# Fitting a nanobody to a cytidyltransferase-like protein

The target is a bacterial cytidyltransferase-like domain-containing protein: MAKALVFGTFDVLHEGHKFFLTKAKELADELIAVVALDEYVEMIKKKKPVEDQYQRMENVRKTGIANEVVLSDKEIGTYIIVKEKNPDVIAFGYDQSELAEDFINWIKDNNLNIKTAVIDPFHPEQYKSSLLSK

The starting binder is a nanobody (VHH): EVQLVESGGGLVQAGGSLRLFCAASGFTVSSSHIAWLRQAPGKRREWVALIKSDGYTNYADSVKDRFTISRDNAKNTVSLQMNSLKPEDTAIYFCARTTPFFILLWGQGTQVTVSS

Predicted starting complex, target first:
Amino acid sequence: MAKALVFGTFDVLHEGHKFFLTKAKELADELIAVVALDEYVEMIKKKKPVEDQYQRMENVRKTGIANEVVLSDKEIGTYIIVKEKNPDVIAFGYDQSELAEDFINWIKDNNLNIKTAVIDPFHPEQYKSSLLSK
Amino acid sequence: EVQLVESGGGLVQAGGSLRLFCAASGFTVSSSHIAWLRQAPGKRREWVALIKSDGYTNYADSVKDRFTISRDNAKNTVSLQMNSLKPEDTAIYFCARTTPFFILLWGQGTQVTVSS
Repeated sequence: MAKALVFGTFDVLHEGHKFFLTKAKELADELIAVVALDEYVEMIKKKKPVEDQYQRMENVRKTGIANEVVLSDKEIGTYIIVKEKNPDVIAFGYDQSELAEDFINWIKDNNLNIKTAVIDPFHPEQYKSSLLSK
Repeated sequence: EVQLVESGGGLVQAGGSLRLFCAASGFTVSSSHIAWLRQAPGKRREWVALIKSDGYTNYADSVKDRFTISRDNAKNTVSLQMNSLKPEDTAIYFCARTTPFFILLWGQGTQVTVSS
């Protein structure tokens, strides 16, 4: 069964997050969502997320879109979650270009057979196209 | 080769200062998020300081106001000025290219030992 992996903070889950998860799910049979740890979000963004990591995980679980929701690695500098889950594809949001670039390099440097995909942001035009079909 | 190399570690008395350097090759520090992390014996690695590609900096509470991270784009280096050192600052210090989820590239580390 094909597996897809996505990364996100998923703070105060909204329609953009649900769209991202839905599109990532379409790439494979199973979707694993990796939720950023509070301490890394605070370090990078210089503020605490609105919801803690466990609440953010639960919110993602409640969408029913992802088959599995996990926290990112507790020890900095490991790829344990990626190695453990062994995905066929890693999907990135349009706003995750730095993460995507670094993963592409890591995959290449280690000769791994993992595909990458970039998911466009939510567009109102998708709803317009659906309505016009009627 | 894509790598990070740390230098400037050593033995220092409590209250003293050290400056660590991190030299990058194979990529540009100005377009990257670069962090210093440290690992004391028997402890997990922890964040110390961050400089983002846009120049924004952040520090762990334990080192705030004592440590300063800076970047030299011409030399493609990042440095950590460590003042008012305490014995609890004793650790192996690593520089790293980072995201919120992973460290994408590590240096080998440099030992800092602060004696009382």

The site includes a target helix running from E39 to K45, a loop from S72 to Y79, and a helical face bearing the acidic E98 and D102. The target's F7, G8, A36 and L99 add nonpolar surface. Residues are numbered sequentially along each chain, without an antibody numbering scheme.

Every structure and outcome here is a computed prediction that has not been tested experimentally. Each variant is built from and compared with the parent, the best design up to that point.

## CDR1 and CDR3

The predicted affinity of S32Y+I103V is improved. The starting design has no reliable placement on the target, whereas this variant settles into one. Binder V103 rests against target I76 and G77, and its backbone hydrogen bonds to target Y79, while binder Y32 only grazes target E101. Either substitution could be responsible, and both pass into the new parent.

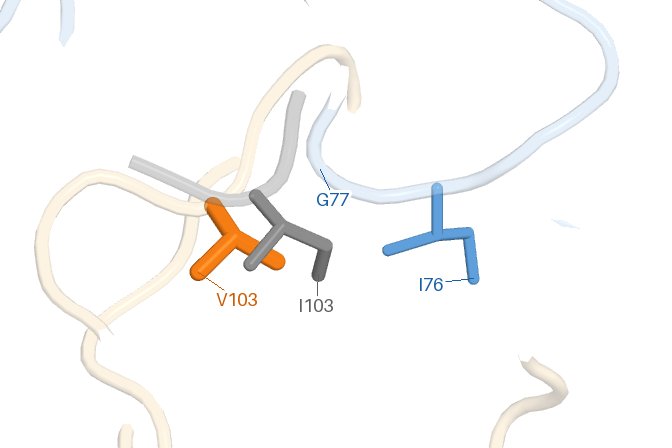
Binder I103V beside target I76 and G77, with the old side chain in gray, the new one in orange and target residues in blue. Each close-up shows one of several predicted models, with close polar atoms joined by dashes; a bond that most other predictions lack is treated as absent in the text.

## CDR2 and position 104

In silico, L50W+Y56T+N58K+L104K should lower affinity. In the parent, binder L50 lies against target M43 and I44, binder Y56 engages target K46, and binder N58 hydrogen bonds to the backbone of target E42 and M43. Binder L104 leans on target D102. With all of these changed, the nanobody cannot be placed reliably, and the parent stays.

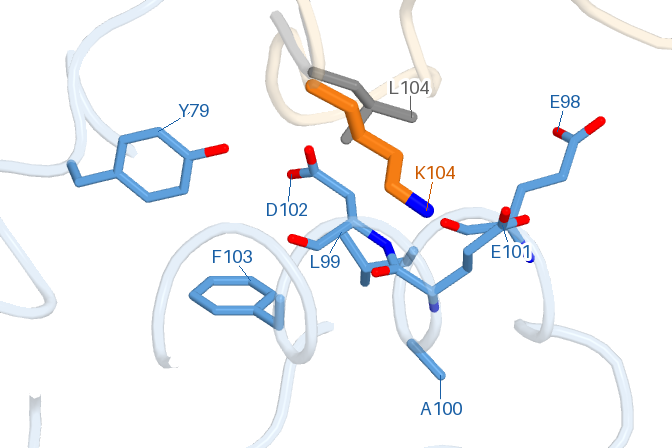
Binder L104K, laid onto the parent's pose, near target Y79, E98 and D102.

The computed binding verdict on L50K+L104R is worse, again with no dependable pose. Arginine might seem a natural partner for target D102, but the accompanying lysine puts a charge where leucine met the greasy target M43 and I44. That is a plausible cost, and neither substitution is kept.

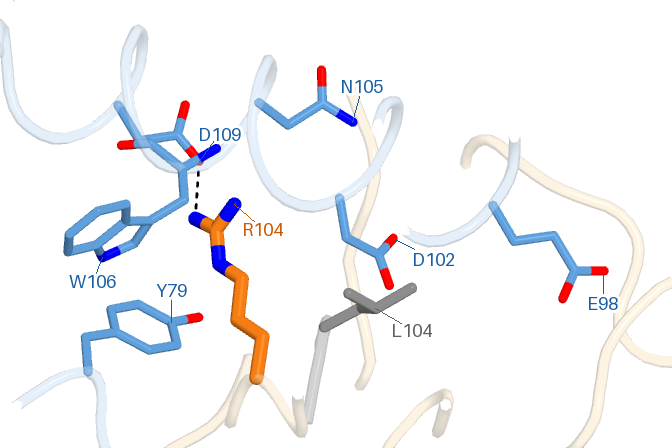
Binder L104R with target Y79, E98, D102 and N105.

For S31Y+N58D, predicted affinity is compromised, and the pose becomes uncertain. Binder S31 has no consistent contact to lose, which points suspicion at position 58. Asparagine can donate hydrogen bonds to the backbone of target E42 and M43. Aspartate has nearly the same shape but cannot, and it brings a negative charge toward that glutamate.

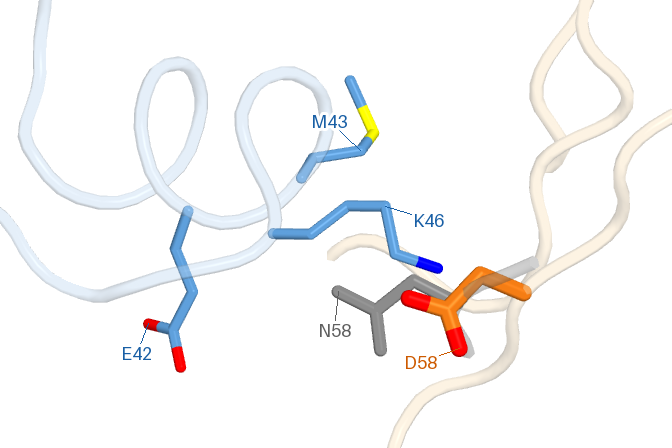
Binder N58D beside target E42, M43 and K46.

L50T+L104S should, in silico, weaken binding. Both leucines give way to small polar residues, and no clear pose emerges. Threonine may be too short to cover target M43 and I44, though its effect cannot be separated from removing the leucine next to target D102.

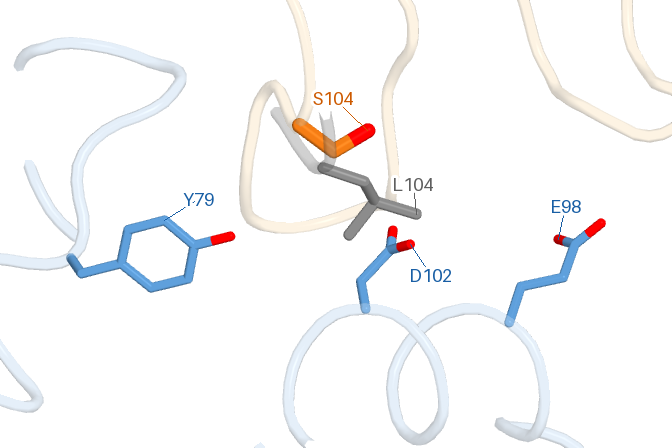
Binder L104S near target Y79, E98 and D102.

Modelled binding worsens with N58F+L104K, which also lacks a trustworthy pose. A phenyl ring cannot reproduce the asparagine's hydrogen bonds to the target backbone. Any attraction between the new lysine and target D102 appears insufficient to compensate, and the lysine may itself be a liability.

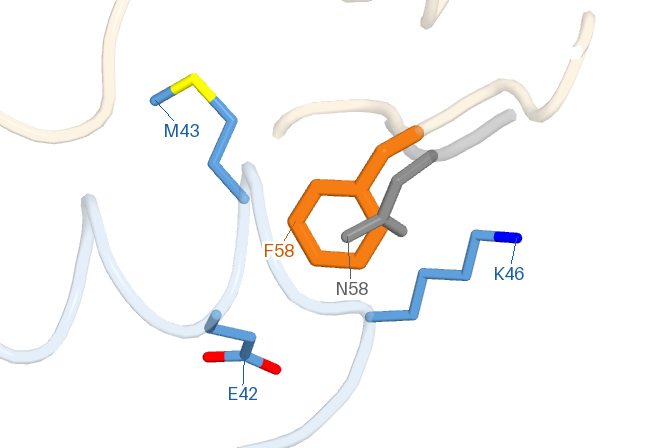
Binder N58F beside target E42, M43 and K46.

Predicted affinity for Y56K is essentially unaltered. The tyrosine lies against target K46 and hydrogen bonds to its backbone, while the lysine finds no steady partner. Elsewhere, binder Y32 gains a hydrogen bond to target N105, and binder W106 meets target I76. The tyrosine at 56 thus looks dispensable, but with no clear gain the parent is retained.

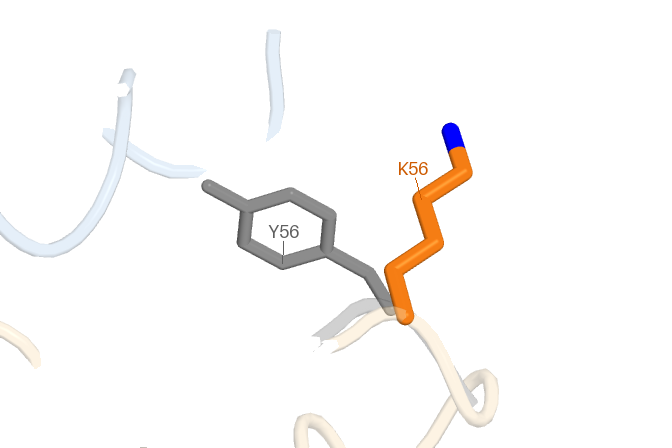
Binder Y56K, with the parent laid onto the new pose and no target residue close enough to draw.

## CDR3 and the target helices

In silico, Y32E+Y59I+P100V+L104H should leave affinity about where it is. Binder V100 extends the proline's contact with target I44 to Y40 and V41, and binder H104 sits against target D102 as leucine did. The faint contacts of binder positions 32 and 59 vanish, as do binder Y56's bond to target K46 and binder F102's contact with target V82. Gains and losses may cancel, and the parent is still S32Y+I103V.

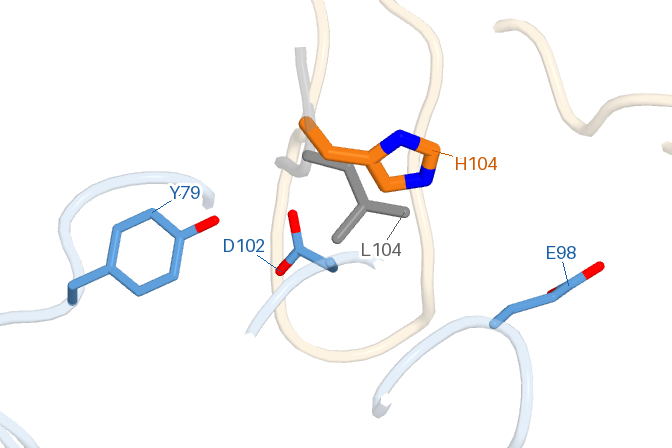
Binder L104H near target Y79, E98 and D102.

The computed verdict on H33Y+T99N+P100L+L104S is improved binding. Where histidine merely brushed target E98, binder Y33 hydrogen bonds to it and also contacts target I44. Binder N99 stays against target L99 and adds a hydrogen bond to target D102. Binder L100 reaches beyond target I44 to V41 and K45, and binder S104 lies by target Y79. The backbone of binder F101 also gains a bond to target S72.

A reasonable reading is that the helix gets more nonpolar cover while the acids get hydrogen bond donors. No single substitution can take the credit, and all four are carried forward.

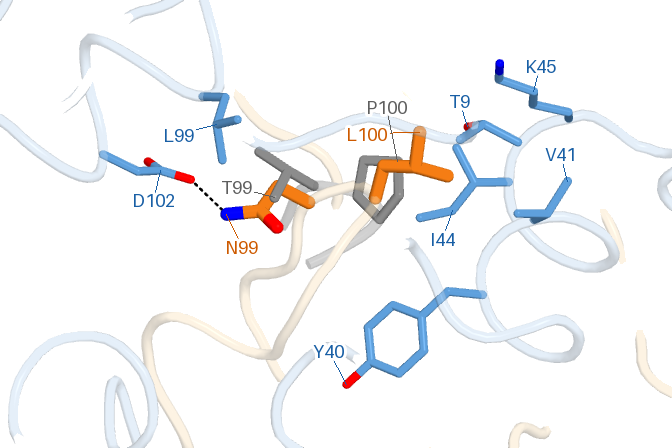
Binder P100L and T99N among target V41, I44, K45, L99 and D102.

Predicted affinity improves with Y56S+F102A. Binder S56 gives up the contact with target K46, and binder A102 keeps target Y79 while letting go of target F7 and F103. Meanwhile, binder R97 forms a salt bridge with target D102, binder S104 hydrogen bonds to the same acid, and binder V2 reaches target D109. Removing bulk may let the nanobody seat differently. This variant becomes the parent.

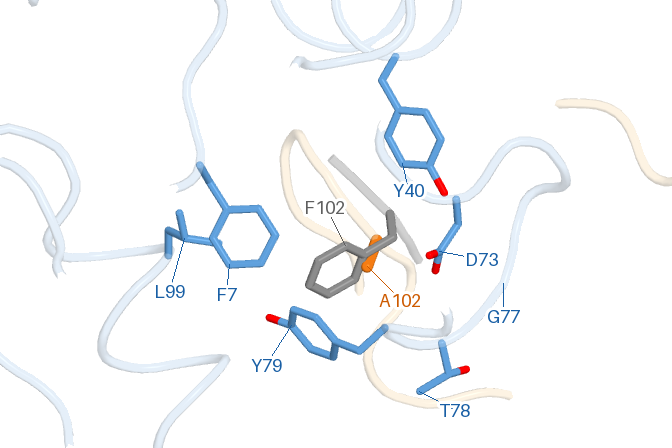
Binder F102A with target F7, D73, G77 and Y79.

## Across the three binding loops

In silico, Y32T+Y33R+N58M+V103T should lower affinity sharply, and no reliable pose remains. The substitutions remove the binder tyrosines that bond to target N105 and E98, along with the asparagine that bonds to the backbone of target M43. They also put a hydroxyl where valine met target I76. With so much disturbed, the main cause cannot be identified.

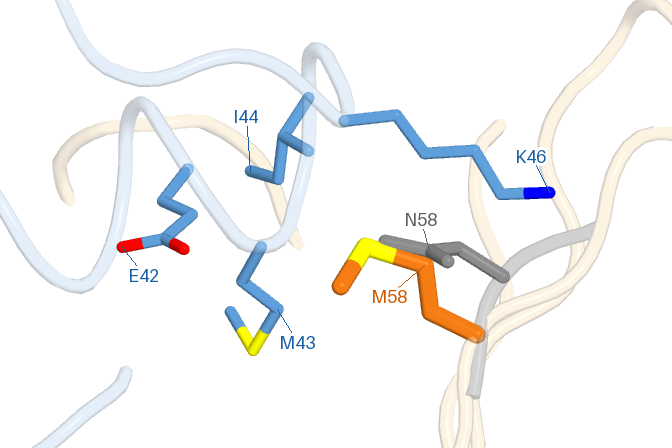
Binder N58M beside target E42, M43, I44 and K46.

The modelled verdict on Y32N+Y33Q+L100D+S104K is much worse binding, with no settled placement. The parent's L100 nestles among target Y40, V41, I44 and K45, largely nonpolar surroundings where burying aspartate is probably costly. The variant also gives up the CDR1 tyrosines and the serine that bonds to target D102.

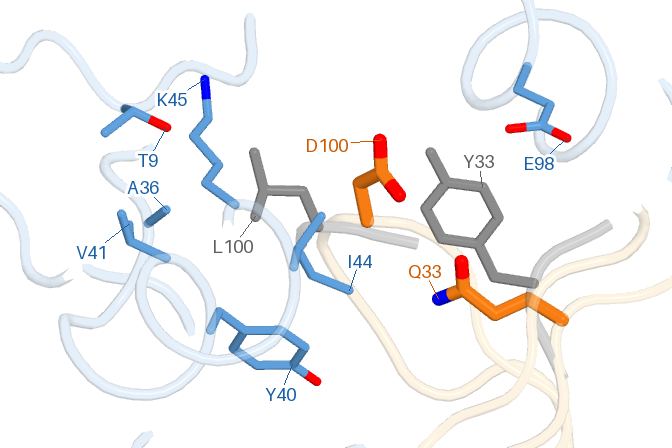
Binder L100D and Y33Q among target Y40, V41, I44, K45 and E98.

For S53G+F101W, predicted affinity is severely compromised. Glycine drops binder S53's hydrogen bond to target E98, and binder V2 leaves target D109. Tryptophan touches the same target residues as phenylalanine: F7, G8, A36, S72 and L99. The larger ring may crowd this pocket, or glycine may loosen CDR2, but the contacts alone do not explain so large a fall.

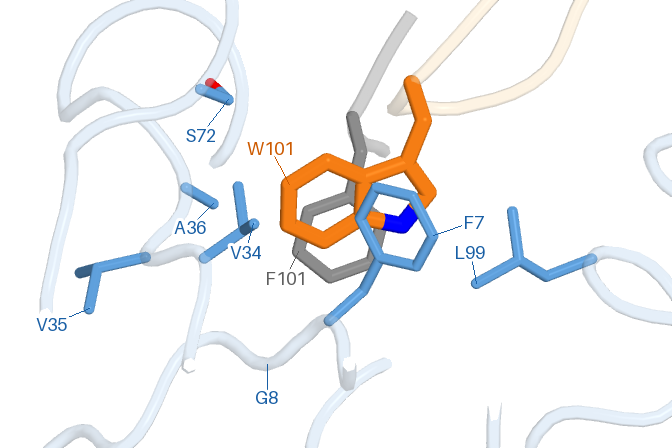
Binder F101W among target F7, G8, A36, S72 and L99.

## CDR3 and the neighboring framework

A102P+S104A should, in silico, reduce affinity greatly. Binder P102 only skims target D73 and Y79, where alanine sat against the tyrosine, and binder A104 has no hydroxyl to offer target D102. Binder V2, Y32 and W47 lose contacts too, suggesting a wider shift, perhaps because proline constrains the loop. The parent is unchanged.

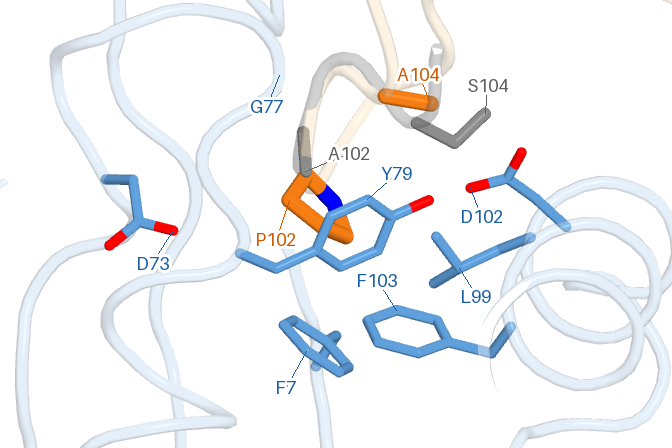
Binder A102P and S104A near target D73, G77, Y79 and D102.

Computed binding improves with T98V. The threonine hardly reaches target Y40 and the valine has no steady target contact, so direct contacts do not explain the gain. Elsewhere, binder framework residue R45 gains hydrogen bonds to the backbone of target D73 and K74, while binder Y32, S53 and F101 lose some interactions, including the serine's bond to target E98. Swapping a hydroxyl for a methyl may alter how CDR3 sits on the nanobody. T98V joins the parent.

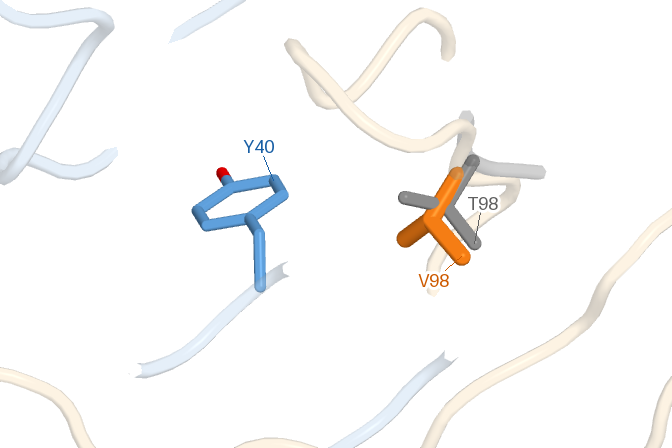
Binder T98V with target Y40.

Predicted affinity for S104Q is heavily compromised. Glutamine preserves the hydrogen bond to target D102, and a backbone bond to target T78 appears. However, binder R45 loses its bond to target D73 and its packing against target K74, and binder W47 parts from target Y40. The longer side chain may gain local contacts at the framework's expense, so serine stays.

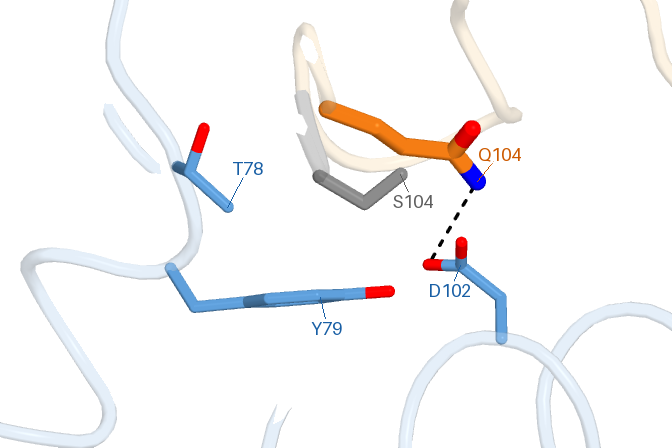
Binder S104Q beside target T78, Y79 and D102.

In silico, Y32S+K52T+N99S+V103I should weaken binding. Binder position 32 loses only glancing contacts, but binder T52 forfeits the lysine's packing and hydrogen bond with target I44. Binder S99 still bonds to target Y79 but no longer to target D102, and binder I103 lacks the valine's backbone pairing with target Y79. Binder R45 and F94 also lose contacts with the target loop. These losses plausibly add up, and the variant is set aside.

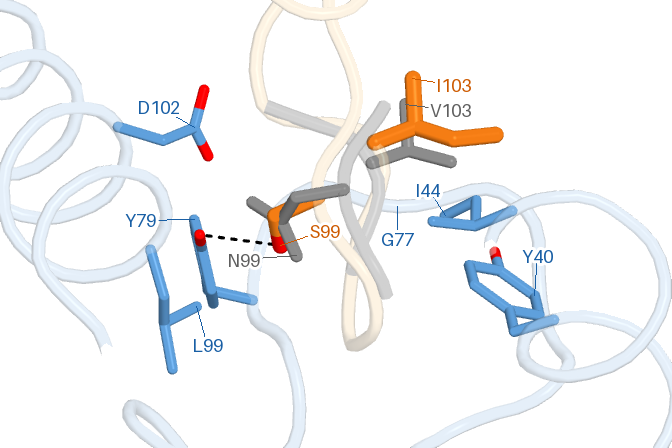
Binder N99S and V103I among target Y40, G77, Y79 and D102.

The computed verdict on N99T+A102F, which restores two starting residues, is far worse binding. Threonine touches target L99 and D102 without the asparagine's hydrogen bonds. Phenylalanine spreads from target Y79 onto target F7, D73 and F103, and binder R44 gains a salt bridge to target E39, yet binder R45 loses its hold on target D73 and K74. The added packing seems not to repay the lost hydrogen bonds, and the parent stands.

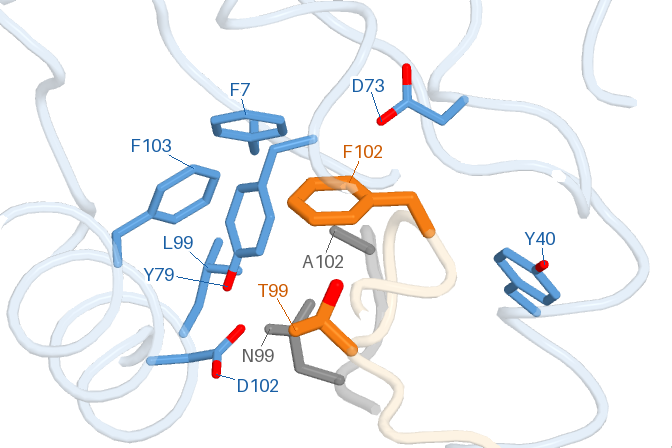
Binder A102F and N99T among target F7, D73, Y79, L99 and D102.

## The whole interface

The best design carries S32Y+H33Y+Y56S+T98V+T99N+P100L+F102A+I103V+L104S. It has a confidently modelled interface and is predicted to bind far better than the start.

Its sequence is: EVQLVESGGGLVQAGGSLRLFCAASGFTVSSYYIAWLRQAPGKRREWVALIKSDGSTNYADSVKDRFTISRDNAKNTVSLQMNSLKPEDTAIYFCARVNLFAVSLWGQGTQVTVSS

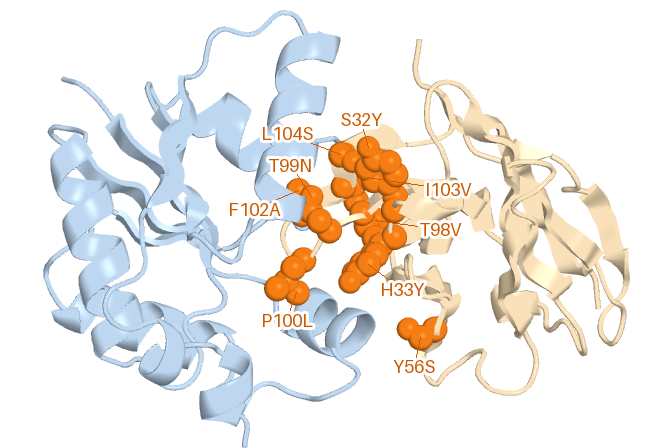
The final complex, with the target in pale blue, the binder in pale orange and side chains that differ from the start as orange spheres.

The predictions favor nonpolar cover for the target helix around M43 and I44, supplied by binder Y33, W47, L50 and L100, with binder K52 and N58 bonding to its backbone. Binder F101 occupies the pocket formed by target F7, G8, A36 and L99. Target D102 is met by a positive charge from binder R97 and compact hydrogen bond donors at binder N99 and S104. Along the target loop, binder V103 pairs with the backbone of target Y79, while the binder's framework residues R45, F94 and W106 gather around target I76. Valine is favored over threonine at binder position 98, even without a steady contact of its own.

The clearest thing to avoid is glutamine in place of binder S104. With less certainty, because these substitutions come in combinations, the predictions also disfavor replacing binder L50 or N58, an acid at 100, tryptophan at 101, phenylalanine or proline in place of alanine at 102, and long basic side chains at 104. Overall, they favor a CDR3 that is hydrophobic at 100 and 101 and small at 102 and 104, with the framework resting against the target loop.